The target is the regulatory protein RecX from Halanaerobium, or possibly one domain of it. The binder is a helical miniprotein of 71 residues.

Target sequence: MDQEELKKAKNKAFKLLSYRERTIQEMRDRLEKKDFSLEVIDKVIDYLLDKDLLNEKRFSELWIRSRINNHPRGRRLIYKELRNKGVKKQIINTALDEYLSREEEIKMAEYLSNKWLRRRKEEDRSSYKLKNYLSNKGFDYDIIFEVTDK

Starting binder sequence: SDEDEAEALIEEIIRLLFRLREDAISPEERRKIRERIEELLARLRALAGGGINPRVMRVLEEIFEEAARRR

Co-folded model of the target and the binder:
């Protein structure tokens, strides 16, 4: 194991974590772009996990809260986004169950529905199109029907 | 920017932490390195008043405490 390479890789990892959380996959990708060896990268990832500097459940919580507060969407889309970040399925499902309530998901769907309606003339306000829009935003049918079948 | 300054401080702290773990440094040099790390950590903490990841601060401080216990 090259100790100078390990030092440089840890230094890069601490810099990357100084102002935001990252997933295991993002950290690995960033270290690979710097041409660190796979052996060194694996050691750094293990070290960061041991020190709780990487934590994919914590990352998922922050992601979910950011979507609730700033970028409303349904749980199916949030799940896909976290999968694309490399978070394991079990961790995502646990995080969604803990950090995204049904009430919050309804509020997001209501917000998006109202915004969609305000941007359209009454003759263009098809219930079918609104339901399709909400489905594309990642809401399950029970949420969509609750928001749209009033 | 505070983010650029924080990254520079982290880089120097890590460099000094690695030097502090070397067997061949004198007791006087070891003391000077400890004092410098303390100064840099204090400055980094001042920047962290709302911005820097507190877990990074905790781990850097833990590494320093472990290295400082070695004579």
């Amino acid at each position: 194991m090259d100790q100078e390479e390990l030092k440089k890789a840890k230094n890069k990892a601490f810099k990357l974590l100084s102002y935001r959380e990252r997933t295991i996959q993002e950290m690995r990708d960033r270290l690979e772009k710097k041409d660190f060896s796979l052996e060194v990268i694996d050691k750094v990832i293990d070290y960061l996990l041991d020190k709780d500097l990487l934590n994919e459940k914590r990352f998922s919580e922050l992601w979910i809260r950011s979507r609730i507060n700033n970028h409303p969407r349904g749980r199916r889309l949030i799940y896909k986004e976290l999968r694309n970040k490399g978070v394991k399925k079990q961790i995502i499902n646990t995080a969604l169950d803990e950090y995204l309530s049904r009430e919050e998901e309804i509020k997001m769907a209501e917000y998006l529905s109202n915004k969609w309606l305000r941007r359209r003339k009454e003759e263009d306000r098809s219930s079918y199109k609104l339901k399709n829009y909400l489905s594309n935003k990642g809401f399950d049918y029970d949420i969509i029907f609750e928001v749209t079948d009033k | 920017s505070d983010e650029d300054e924080a990254e520079a401080l982290i880089e120097e702290i890590i460099r000094l932490l690695f030097r502090l773990r070397e067997d061949a440094i004198s007791p006087e040099e070891r003391r000077k390195i400890r004092e410098r790390i303390e100064e840099l950590l204090a400055r980094l903490r001042a920047l962290a008043g709302g911005g820097i990841n507190p877990r990074v601060m905790r781990v850097l401080e833990e590494i320093f405490e472990e290295a400082a216990r070695r004579r």

The site is mostly helical. One stretch of the target contributes K7, K10, N11, F14, K15, L17, S18 and Y19, with E21 in the following loop. A second contributes Y47, K51 and R58, along with loop residues D52 and L53. The binder meets this surface with its first and third helices and the loop leading into the third. All structures and binding changes described here are computed predictions, and none has been checked by experiment. Mutations are always in the binder.

## Trial 1: E3D

In the starting design, E3 of the binder's first helix rests against the target's Y19. Our model suggests that E3D hinders recognition of the target.

The aspartate still touches Y19, but the binder's D2 loses its backbone hydrogen bond to that tyrosine, and A6 loses contact too. Since the charge is unchanged, the shorter side chain may seat this end of the helix less well. The starting design stays.

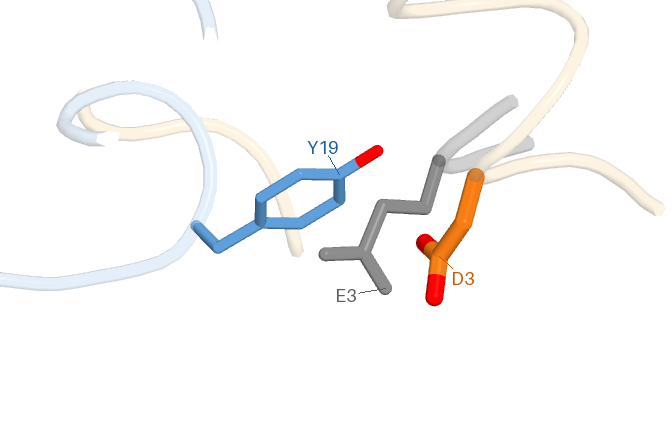
E3D beside the target's Y19, with the old side chain in gray, the new one in orange and the target in blue. The close-ups each come from a single predicted structure, whose polar contacts are dashed; the description keeps to bonds found in a majority of the models.

## Trial 2: E11S/I14T

Both positions lie in the first helix. E11 contacts the target's N11 and forms a salt bridge with K15, while I14 lies against the target's N11 and F14. Next to the starting design, the E11S/I14T variant is predicted to bind better.

S11 only grazes the target, T14 keeps the contact with N11, and the binder's I63 now reaches F14. Smaller polar side chains may let the helices settle more comfortably, despite the lost salt bridge, though we cannot divide the credit between them. Both mutations are carried forward.

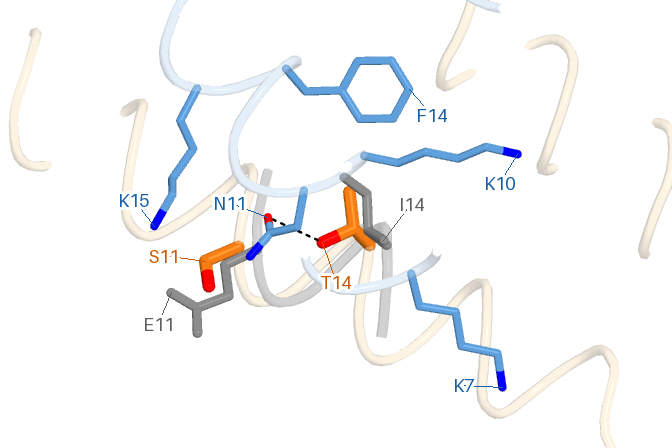
E11S and I14T with the target's K7, K10, N11, F14 and K15.

## Trial 3: S11A/E62D

The binder's S11 is at the edge of contact with the target's N11 and K15, and E62, in the third helix, just brushes K51. The modelled interaction between the target and the S11A/E62D variant suffers greatly.

A11 remains marginal, and D62 has no lasting contact. The binder's F18 gains the target's K10, but V59 loses K51, and L60 and I63 both leave F14. The cost probably comes from this loosening of the third helix, which either mutation could cause. Neither is kept.

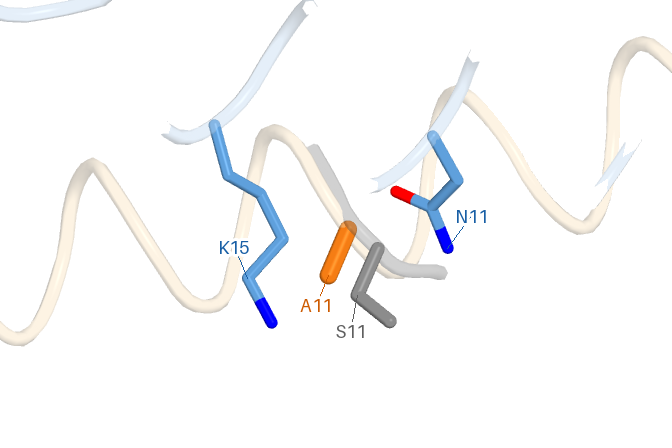
S11A with the target's N11 and K15.

## Trial 4: E3I/R55Y

E3 touches the target's Y19. R55, in the third helix, forms salt bridges with the target's E21 and D52, but also lies against the like-charged R58. When E3I/R55Y is introduced into the best design so far, predicted binding holds roughly steady.

I3 keeps the contact with Y19, and Y55 lies along R58 without the salt bridges. Relief from charge repulsion may offset their loss, as may new contacts from the first helix to the target's K10, N11 and S18. The pair is not adopted.

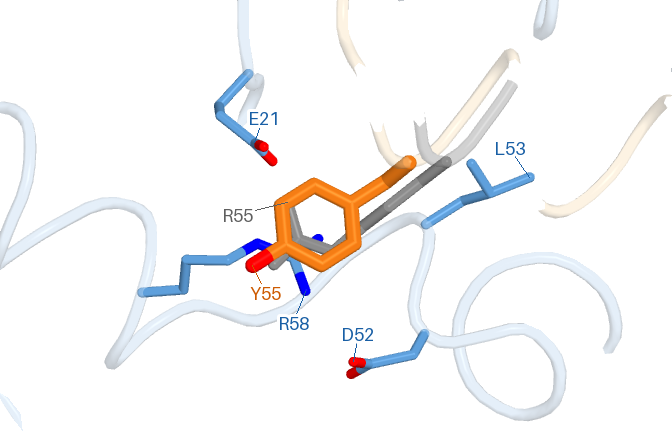
R55Y with the target's E21, D52, L53 and R58.

## Trial 5: S11L/T14S

The binder's S11 lightly touches the target's N11 and K15, and T14 sits against N11. Following S11L/T14S, the complex is predicted to be much less stable.

L11 now presses on the target's N11, and S14 hydrogen-bonds to it. However, the binder's I10 gives up K15 for S18, and I63 leaves F14. A bulky leucine may fit this polar spot poorly, or threonine's methyl group may be missed. Both mutations are dropped.

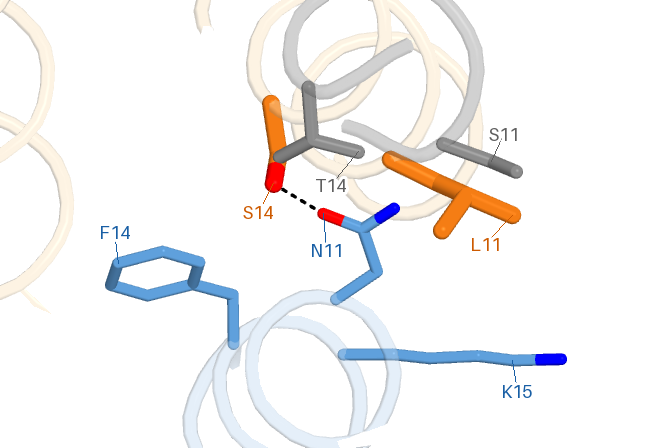
S11L and T14S with the target's N11, F14 and K15.

## Trial 6: E3R/E7D

Near the start of the first helix, E3 contacts the target's Y19 and E7 contacts K15. Our model suggests that E3R/E7D enhances recognition of the target.

R3 lies against Y19 and makes a backbone hydrogen bond with it. D7 keeps K15 while also touching and hydrogen-bonding to Y19. The binder's V56 gains S18, although A6 loses Y19 and I63 loses F14. Tyrosine offers both a flat ring and a hydroxyl, and this pair plausibly makes better use of them. The variant becomes the best design so far, and in its model S11 and T14 both hydrogen-bond to the target's N11.

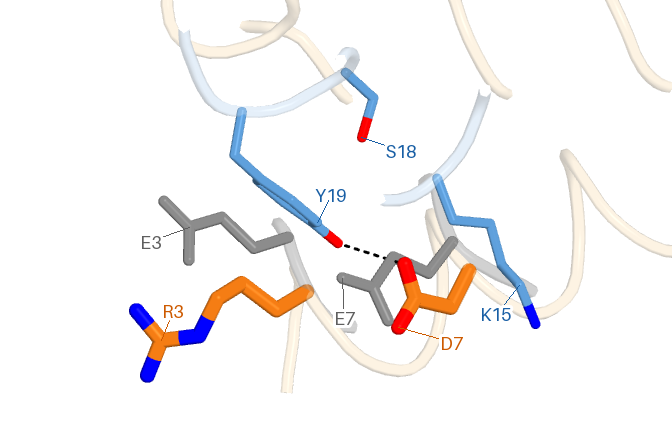
E3R and E7D with the target's K15, S18 and Y19.

## Trial 7: V59L/L60M

In the third helix, V59 nestles among the target's F14, K51 and L53, and L60 touches F14. Compared with the best design so far, the V59L/L60M variant is expected to bind worse.

Both new side chains keep the same partners. Elsewhere, the binder's T14 still touches N11 but loses its hydrogen bond, and E22 gains a salt bridge with the target's K7. These changes do not clearly explain the result, though longer side chains may fit this hydrophobic patch less snugly. V59 and L60 stay.

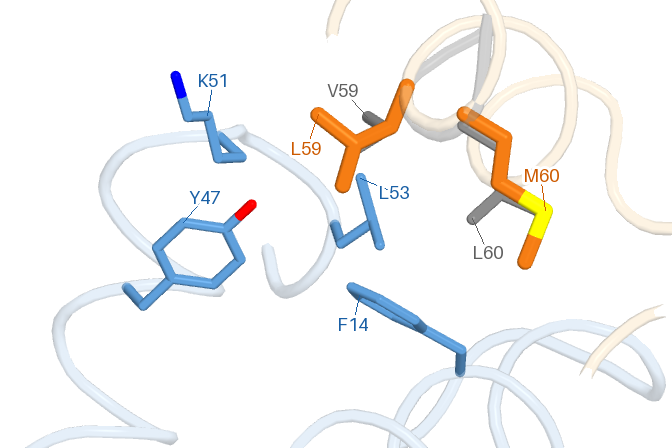
V59L and L60M with the target's F14, Y47, K51 and L53.

## Trial 8: F18E

The binder's F18, late in the first helix, lies against the target's K7 and K10. The predicted interaction between the target and the F18E variant is essentially unaffected.

E18 touches K7 but not K10, and forms no salt bridge. The binder's R3 trades its hydrogen bond with Y19 for one with S18. An aromatic ring seems dispensable here, perhaps because an acid is also comfortable near lysines. With nothing gained, F18 remains.

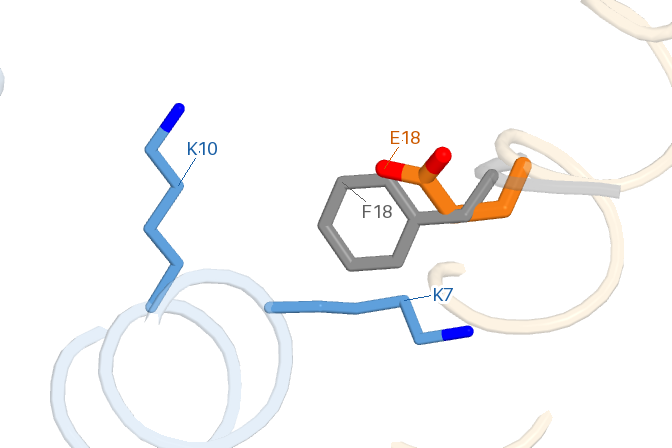
F18E with the target's K7 and K10.

## Trial 9: S11N/V56I

The binder's S11 hydrogen-bonds to the target's N11 and K15, while V56, in the third helix, rests on the target's L17 and S18. When S11N/V56I is introduced, computed binding declines.

The new asparagine keeps both hydrogen bonds, and I56 additionally reaches the target's F14 and L53. The binder's I63 gains F14, but I10 loses it, I52 loses S18, and R3 loses its hydrogen bond to Y19. Larger side chains can apparently win contacts for themselves while displacing their neighbors. Neither mutation is retained.

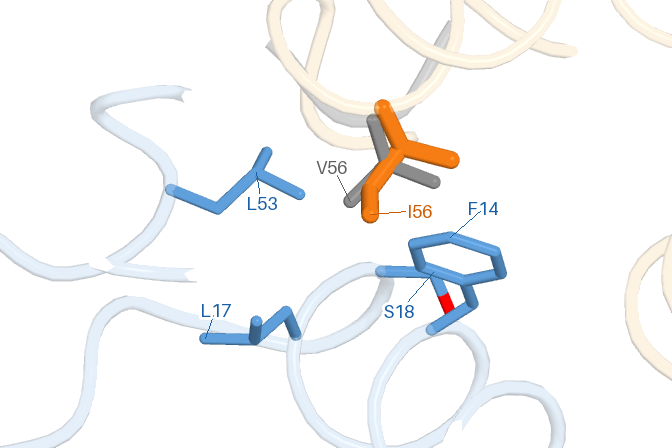
V56I with the target's F14, L17, S18 and L53.

## Trial 10: S11E/F18K

Here the binder's S11, bonded to the target's N11 and K15, returns to glutamate, and F18, which contacts K7 and K10, becomes lysine. Following S11E/F18K, the modelled complex is less stable.

E11 hydrogen-bonds to the target's N11 and restores the salt bridge with K15. K18 touches K7 and pairs with the target's E4, while the binder's V56 loses S18. Added salt bridges are thus no guarantee of a gain. Bulk at position 11 or positive charge near the target's lysines may outweigh them. The pair is set aside.

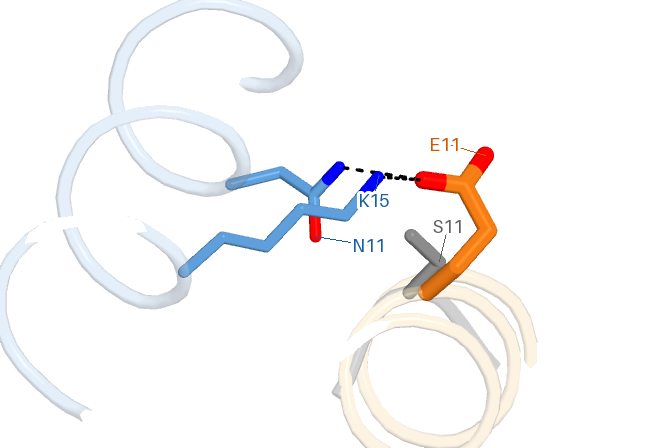
S11E with the target's N11 and K15.

## Trial 11: A6L/T14A

In the first helix, A6 scarcely reaches the target's Y19, whereas T14 hydrogen-bonds to N11 and touches the target's F14. Our model suggests that A6L/T14A strongly hinders recognition of the target.

L6 finds no consistent partner, A14 only skims N11 and F14, and the binder's V56 loses S18. Alanine lacks both threonine's hydroxyl and its branched shape, which is a likely cause, although the leucine may contribute. A6 and T14 are kept.

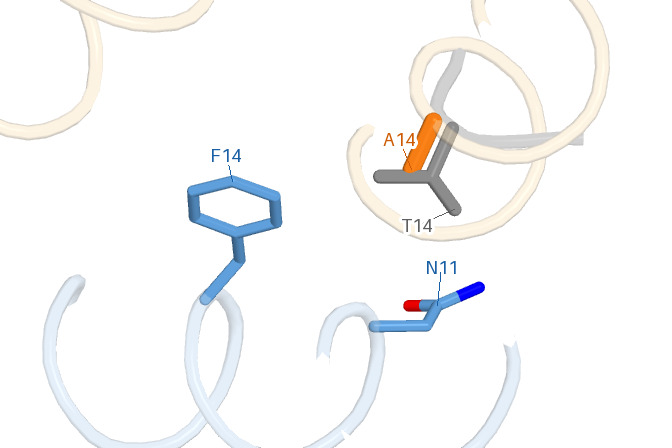
T14A with the target's N11 and F14.

## Trial 12: R3Q/V56A

The binder's R3 lies against the target's Y19 and hydrogen-bonds to it through the backbone, while V56 covers the target's L17 and S18. Next to the best design so far, the R3Q/V56A variant is predicted to bind far worse.

This variant cannot be placed reliably on the target, so its contacts are unknown. Trimming valine could leave a gap, and glutamine could hold Y19 less well, but these are conjectures. Neither mutation goes forward.

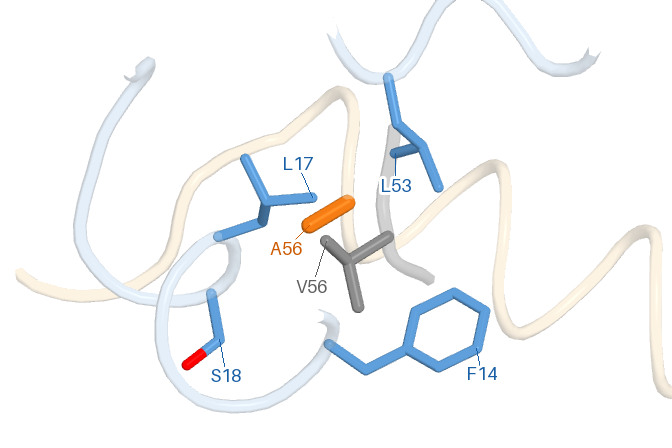
V56A with the target's F14, L17, S18 and L53.

## Trial 13: R55L

The binder's R55 bridges to the target's E21 and D52 while sitting close to the positive R58. The computed interaction between the target and the R55L variant is largely unaffected.

L55 makes only glancing contact. New salt bridges join the binder's E22 and E66 to the target's K7 and K51, respectively, while the binder's S11 loses its hydrogen bond to N11. As with tyrosine in trial 4, giving up arginine costs little, possibly because its attractions and repulsion nearly cancel. R55 stays.

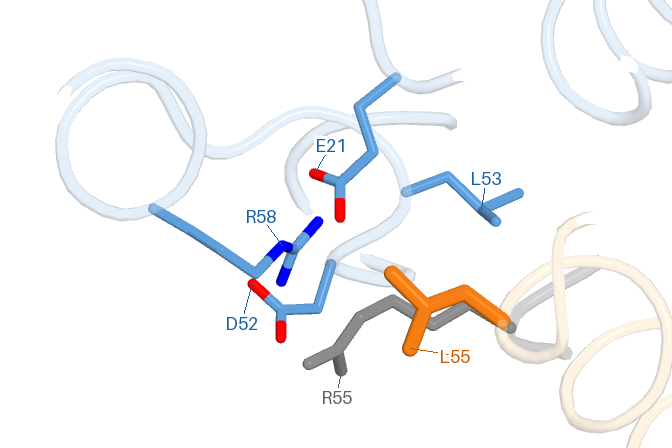
R55L with the target's E21, D52, L53 and R58.

## Trial 14: L17I

The binder's L17, in the first helix, has no persistent contact with the target. When L17I is introduced into the best design so far, predicted binding improves.

I17 does not engage the target either. Instead, in the third helix, E62 gains a salt bridge with the target's K51, and I63 regains F14. The effect is presumably indirect: isoleucine's different branching may adjust how the binder's helices sit together. L17I is carried forward.

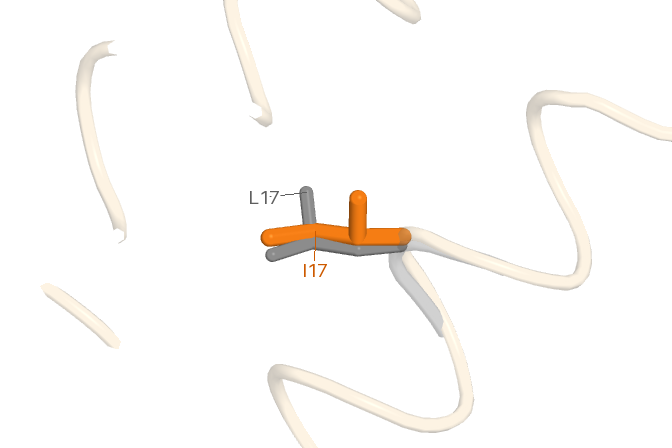
L17I in the binder, with no target residue near enough to be drawn.

## Trial 15: E22Y/V59G

E22, in the loop after the first helix, brushes the target's K7, and V59 contacts the target's F14, K51 and L53. Following E22Y/V59G, the complex is expected to be far less stable.

Y22 settles against K7, but G59 keeps only a faint touch on L53. The binder's N53 gains a hydrogen bond to E21, while salt bridges from R55 to E21 and from E62 to K51 disappear. Glycine is the likelier cause, since it vacates a hydrophobic patch and tends to destabilize helices, but it is not tested alone. Both mutations are discarded.

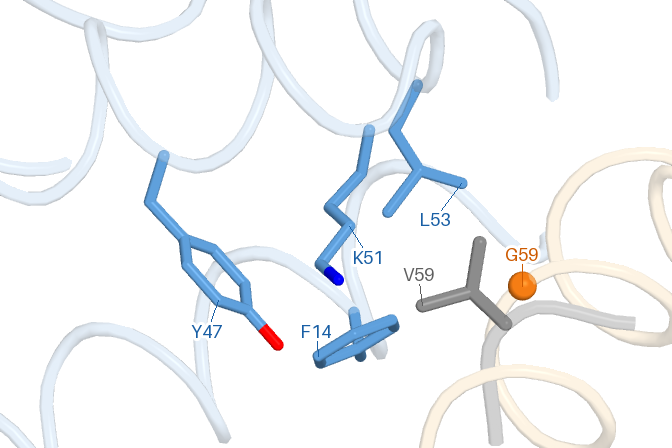
V59G with the target's F14, Y47, K51 and L53.

## Trial 16: R15D/I52A

R15, in the first helix, has no regular target partner, and I52, in the loop before the third, just reaches the target's S18. Our model suggests that R15D/I52A hinders recognition of the target.

D15 forms a salt bridge with the target's K7, and A52 stays marginal. The binder's V56 gains F14, but T14 loses its hydrogen bond to N11. That loss may matter, as in trial 7, or the smaller residue may support the loop less well. The pair is not kept.

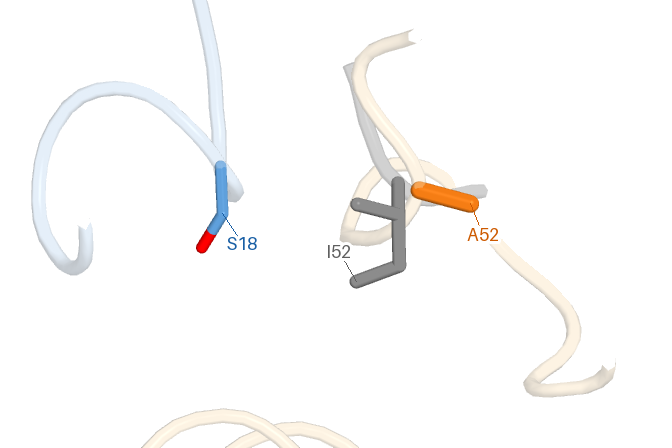
I52A with the target's S18.

## What this target wants

The best design overall comes from trial 14 and carries E3R/E7D/E11S/I14T/L17I. It is predicted to bind far better than the starting design, and its interface is modelled with confidence.

Final binder sequence: SDRDEADALISEITRLIFRLREDAISPEERRKIRERIEELLARLRALAGGGINPRVMRVLEEIFEEAARRR

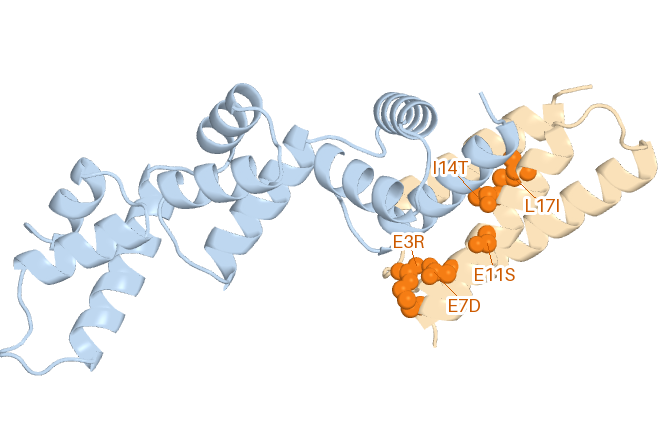
The whole final complex, with the target in pale blue, the binder in pale orange and the side chains that differ from the start as orange spheres.

The predictions favor a closely fitted hydrophobic center. The binder's I10, T14, V59, L60 and I63 surround the target's F14, and V56 covers the target's L17 and S18. Valine is favored at 56 and 59, as variants with larger or smaller residues there fare worse, although each carries a second mutation. Isoleucine at binder position 17 appears to help from outside the interface.

Around this center, the predictions favor small hydroxyl-bearing residues, S11 and T14, facing the target's N11 and K15. They also favor the binder's R3 and D7 together, against Y19 and K15. The binder's E62 and E66 pair with the target's K51, and N53 hydrogen-bonds to the backbone of the target's L17 and S18, though neither N53 nor E66 is varied here. Binder positions 18 and 55 look more tolerant, with glutamate accepted at the former and leucine at the latter.

The predictions argue against adding bulk at binder position 11, stripping the side chains at 14, 56 or 59, and pursuing salt bridges at the expense of the surrounding fit.